# Side-chain swaps in an antibody Fv against an integron gene cassette protein

The target is an integron gene cassette protein from Xanthomonadaceae, possibly a single domain of it.

Target sequence: MAMEKLSAYEQRAIEAIAASDPQRDVILAQLATGKCASRDYTGVGLYTNLAVDPSAALLDEARWKIEDMPKGHAEHPELPDGAGLILWVKDGYISCLESYTYEGSWPQDESLFRLAT

Its site is mostly loop and helix, and the binder is an antibody Fv.

Starting sequence: VH: EVQLVESGGGLVQPGGSLKLSCAASGFDFSDYEMNWVRQAPGKGLEWVARIESPAFDYDTYYADSVKDRFTISRDDSKNTAYLQMNNLKTEDTAVYYCARQPDFTGSGLDYWGQGTLVTVSS VL: QTVVTQEPSLTVSPGGTVTLTCGSSTGAVTSKYPPNWVQQKPGQAPRGLIGSTDYRLSGTPARFSGSLLGGKAALTLSGVQPEDEAEYYCLLDNNDYVVFGGGTKLTVL

The site brings together three target stretches: M3 to R12, A32 to K35, and D109 to L115. Binder residues carry HC or LC for heavy or light chain, and unprefixed residues belong to the target. Numbering is sequential along each chain rather than by an antibody scheme.

However plausible they look, all structures and binding effects here are computed, not measured. Each step is compared with the parent sequence, meaning the best design up to that point.

## Step 1: LC S52Y

LC S52, in CDR-L2, only grazes A8. Applied to this binder, tyrosine there is predicted to be very detrimental to binding. No reliable pose emerges, so crowding by the large ring is only a guess. The parent sequence stays.

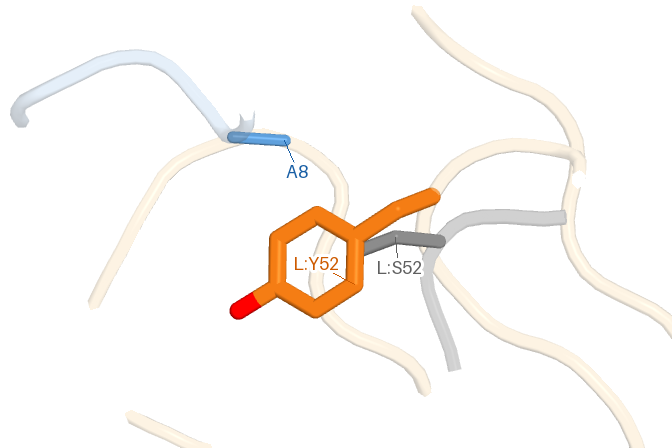
LC S52Y near A8, with the old side chain in gray, the new one in orange and target residues in blue. The close-ups each come from a single predicted structure, whose polar contacts are dashed; some don't hold up in repeat predictions, and the text doesn't count them.

## Step 2: LC T30G/S31G

In CDR-L1, LC T30 has no steady contact, while LC S31 hydrogen-bonds to D109. Compared with the parent sequence, two glycines produce tighter predicted binding.

LC G30 now brushes S111, and the LC G31 backbone hydrogen-bonds to it. Glycine may let the loop settle closer, though neither swap can be credited alone. Both are carried forward.

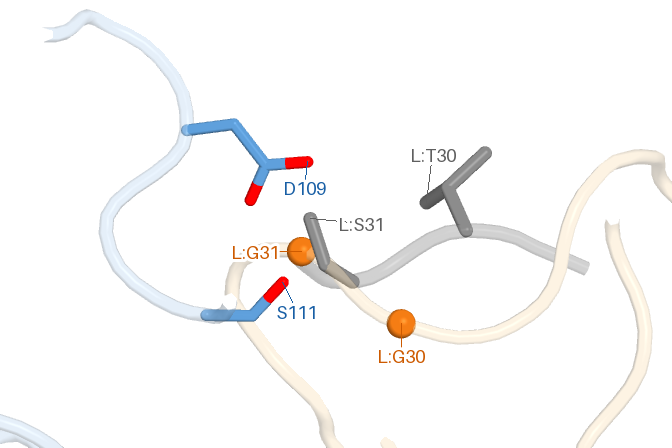
LC T30G/S31G with D109 and S111.

## Step 3: LC G31V

This puts a branched side chain on the glycine whose backbone bonds to S111. In terms of predicted binding, it leaves the binder on par with the parent sequence.

LC V31 lightly touches D109, and LC G30 takes over the backbone bond to S111. That handover probably offsets the loss. The swap is not kept.

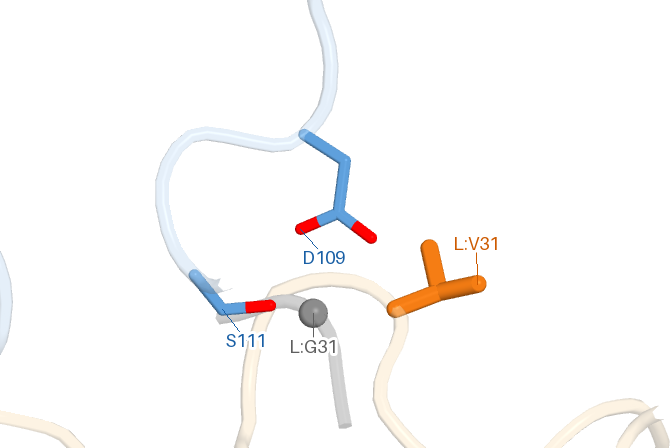
LC G31V with D109 and S111.

## Step 4: LC G30L/P34V

Both CDR-L1 residues make glancing contacts, LC G30 with S111 and LC P34 with A8. The pair of swaps is predicted to be detrimental to binding.

LC L30 rests against L112, LC V34 has no lasting contact, and LC N95 gains a hydrogen bond to K5. These gains don't explain the result. Replacing a glycine and a proline may disturb the loop's shape. Neither swap is kept.

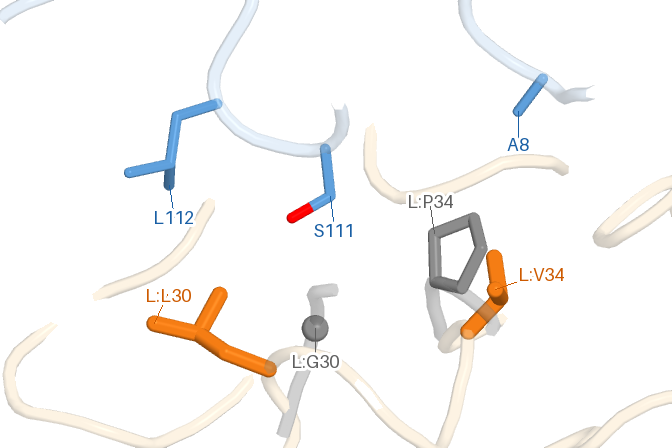
LC G30L/P34V with A8, S111 and L112.

## Step 5: HC M34I/LC D54M

Neither HC M34 in CDR-H1 nor LC D54 in CDR-L2 holds a steady contact in the parent sequence, although LC D54 pairs with R114 in the starting design. Together, the swaps produce tighter modelled binding.

LC M54 lies against L112 and R114. Nearby, the LC G31 backbone bonds to D109, LC P34 meets S111, and LC T53 hydrogen-bonds to S111. Flexible, nonpolar methionine plausibly suits the leucine and the arginine's hydrocarbon stem. HC I34 makes no contact but could contribute indirectly. Both are carried forward.

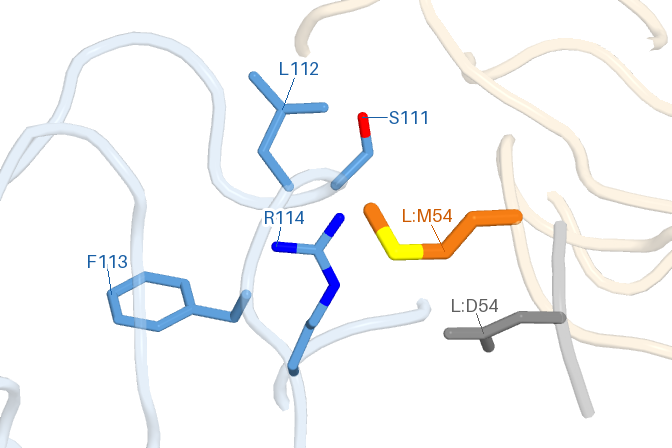
LC D54M with S111, L112, F113 and R114.

## Step 6: HC F56H/LC P34Q

HC F56 in CDR-H2 lies across E4, K5 and K35, while LC P34 sits against S111. These swaps are expected to make the binder far inferior to the parent sequence.

There is no trustworthy pose to inspect. Both swaps make a packing residue more polar, and either could be responsible. Both are dropped.

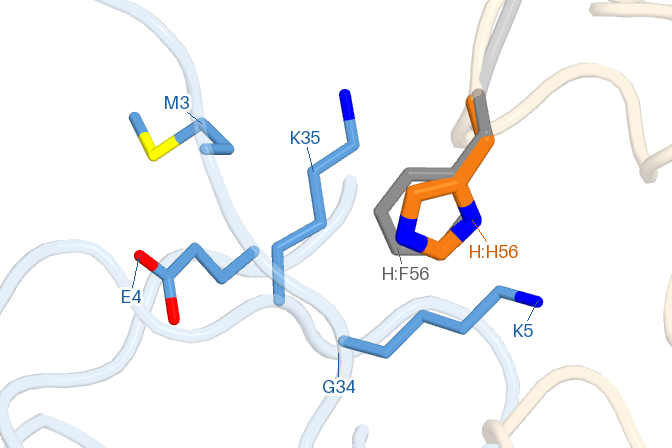
HC F56H laid onto the parent sequence's pose, with M3, E4, K5, G34 and K35.

## Step 7: HC E33W

HC E33 in CDR-H1 forms a salt bridge with K5. Tryptophan here is predicted to harm binding.

The indole leans on K5, but the charge pair is gone and HC F56 loses its contact with E4. Packing against this lysine seems a poor substitute for pairing with its charge. Glutamate stays.

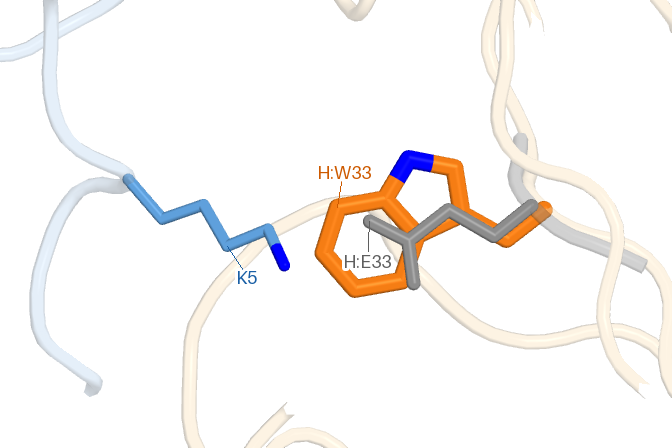
HC E33W with K5.

## Step 8: HC F56T

This time the ring covering E4, K5 and K35 is replaced on its own. Compared with the parent sequence, threonine produces much looser predicted binding.

HC T56 only skims M3 and K35. HC A55 trades its backbone bond to K35 for packing, HC D103 gains a salt bridge to K35, and LC N95 bonds to K5. The new contacts apparently cannot replace a broad ring lying over the carbon stems of long charged side chains. Phenylalanine stays.

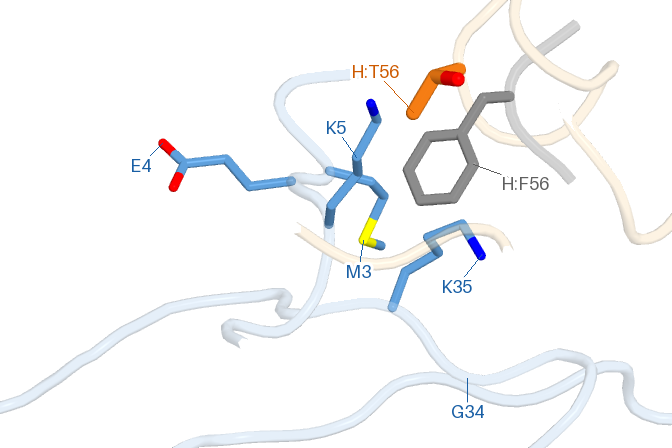
HC F56T with M3, E4, K5, G34 and K35.

## Step 9: LC Y55R/N95F

LC Y55 in CDR-L2 rests on R12 and hydrogen-bonds to the F113 backbone, while LC N95 in CDR-L3 just reaches K5. In terms of predicted binding, the swaps make the binder far inferior to the parent sequence.

LC R55 keeps the R12 packing and pairs with E15 but lacks the F113 bond, and LC F95 finds no stable contact. HC D103 gains a salt bridge to K5, yet HC A55 loses its bond to K35, and LC P34 and LC T53 lose their S111 contacts. Such scattered losses suggest a shifted interface. Neither swap is kept.

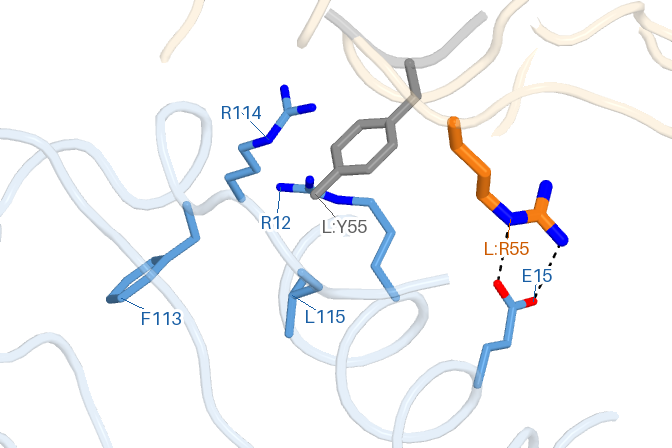
LC Y55R with R12, E15, F113, R114 and L115.

## Step 10: HC F104S/T105S

In CDR-H3, HC F104 nestles against L6, A8 and Q11, and HC T105 makes backbone-to-backbone hydrogen bonds with L6 and A8. Two serines are predicted to be highly detrimental to binding.

No dependable pose results. Serine can still make backbone bonds, so losing the ring is the likelier cause, but the swaps are not separated. Both are dropped.

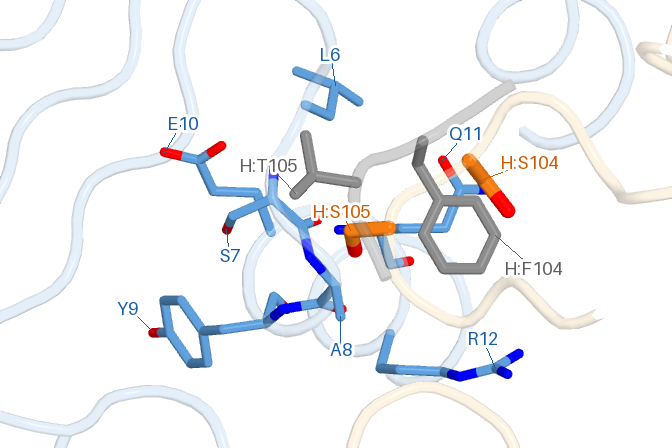
HC F104S/T105S laid onto the parent sequence's pose, with target residues L6 through R12.

## Step 11: HC P54K

HC P54 in CDR-H2 makes no steady contact with the target. Compared with the parent sequence, lysine produces tighter computed binding.

HC K54 also stays clear of the target, so contacts don't explain the gain. Removing proline might relax the loop carrying HC A55 and HC F56. The swap is carried forward.

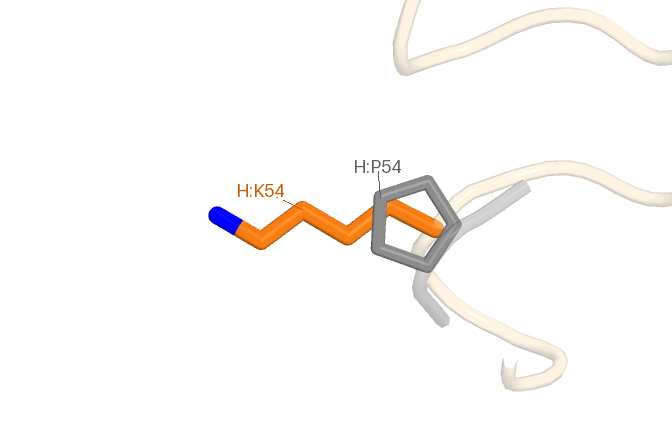
HC P54K, with no target residue close enough to be drawn.

## Step 12: LC Y55I

Isoleucine replaces the tyrosine that contacts R12 and bonds to the F113 backbone. The binder is expected to be on par with the parent sequence.

LC I55 still presses against R12 without the hydrogen bond, suggesting that nonpolar packing is enough here. The parent sequence keeps tyrosine.

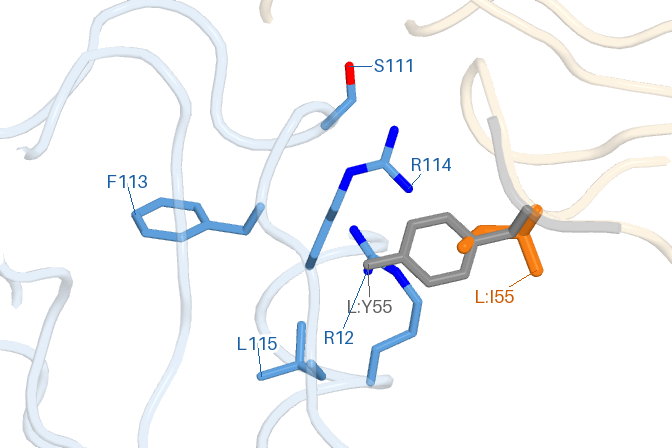
LC Y55I with R12, S111, F113, R114 and L115.

## Step 13: LC S52Y/M54W

In the current parent sequence, LC S52 hydrogen-bonds to R12, and LC M54 lies against L112, F113 and R114. Two aromatics are predicted to be detrimental to binding.

LC Y52 packs against A8 and R12. LC W54 contacts F113 and R114 and bonds to the S111 and F113 backbones. However, the serine's bond to R12, the L112 packing and the LC Y55 bond to F113 are lost. Step 1 casts suspicion on the tyrosine, though in a different background, and tryptophan's own effect is unknown. Neither is kept.

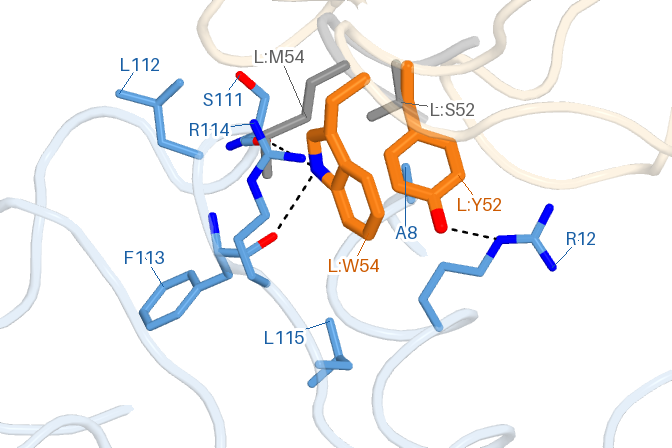
LC S52Y/M54W with A8, R12 and target residues S111 through L115.

## Step 14: LC Y55R

Arginine again replaces the tyrosine touching R12 and F113, now as a single swap. Compared with the parent sequence, it produces looser predicted binding.

LC R55 lies against R12 and forms a salt bridge with E15. Isoleucine also lacks the F113 bond and is tolerated, so the likelier problem is positive charge beside R12. The larger drop in step 9 hints that LC N95F adds a cost, although the parent sequences differ. Tyrosine stays.

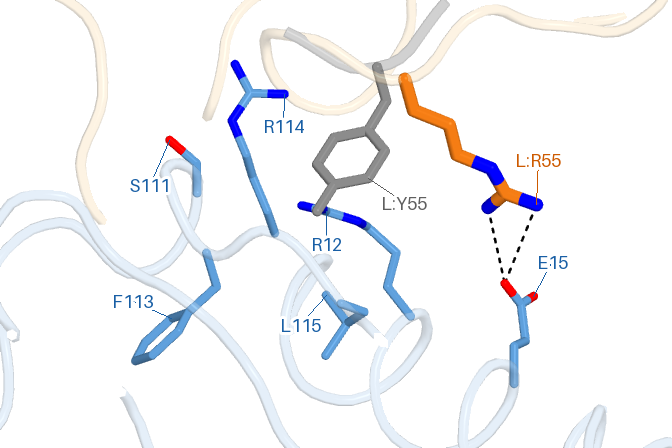
LC Y55R with R12, E15, S111, F113, R114 and L115.

## Step 15: LC N95D

This adds a negative charge where LC N95 makes slight contact with K5. In terms of modelled binding, the binder comes out level with the parent sequence.

LC D95 does form a salt bridge with K5. That lysine already pairs with HC E33 and HC E52, so another acid may only repay the cost of shedding its water. The swap is not kept.

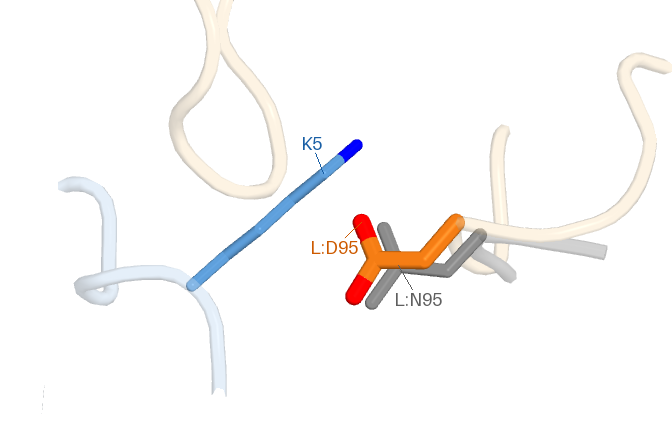
LC N95D with K5.

## Step 16: HC F104K/LC G31E

HC F104 contacts L6, A8 and Q11, and the LC G31 backbone bonds to D109. Charged residues at both positions are predicted to be very detrimental to binding.

No convincing pose is found. Lysine probably fits the largely nonpolar patch poorly, and glutamate may be repelled by D109, but their effects can't be separated. Both are dropped.

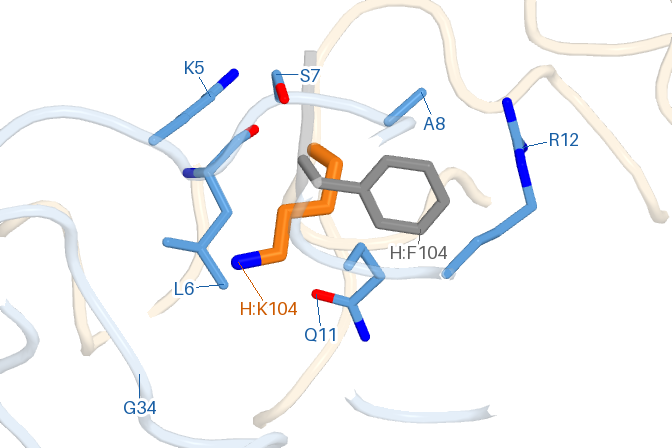
HC F104K laid onto the parent sequence's pose, with target residues including L6, A8 and Q11.

## The overall best and what this target favors

The top-ranked variant comes from step 11 and carries HC M34I/P54K and LC T30G/S31G/D54M. It is predicted to bind far better than the start, with a confidently modelled interface.

Final sequence: VH: EVQLVESGGGLVQPGGSLKLSCAASGFDFSDYEINWVRQAPGKGLEWVARIESKAFDYDTYYADSVKDRFTISRDDSKNTAYLQMNNLKTEDTAVYYCARQPDFTGSGLDYWGQGTLVTVSS VL: QTVVTQEPSLTVSPGGTVTLTCGSSTGAVGGKYPPNWVQQKPGQAPRGLIGSTMYRLSGTPARFSGSLLGGKAALTLSGVQPEDEAEYYCLLDNNDYVVFGGGTKLTVL

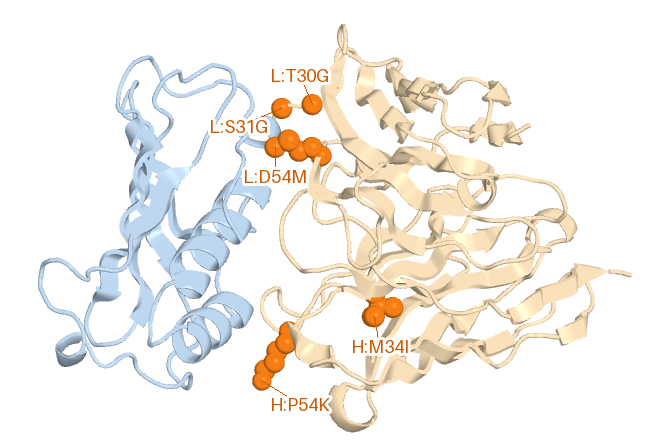
The whole final complex, with the target in pale blue, the binder in pale orange and side chains that differ from the start as orange spheres.

On the heavy chain, the predictions favor two aromatic anchors: HC F56 over E4, K5 and K35, and HC F104 against L6, A8 and Q11. The evidence is cleaner for HC F56, since HC F104 changes only alongside other residues. Acids at HC E33 and HC E52 pair with K5, and backbone bonds run from HC A55 to K35 and from HC T105 to L6 and A8. Lysine is preferred to proline at HC position 54, despite making no contact.

On the light chain, they favor the glycine pair at LC G30 and LC G31, a small polar residue at LC S52, and an uncharged packing residue, tyrosine or isoleucine, at LC position 55 against R12. Methionine at LC position 54 appears to suit L112, F113 and R114, though its gain is shared with HC M34I.

The predictions argue against small or polar replacements for the anchors, tryptophan in place of HC E33, tyrosine at LC position 52, and arginine beside R12. An extra salt bridge alone is no reason to expect tighter binding, so preserve the existing packing and charge pairs first.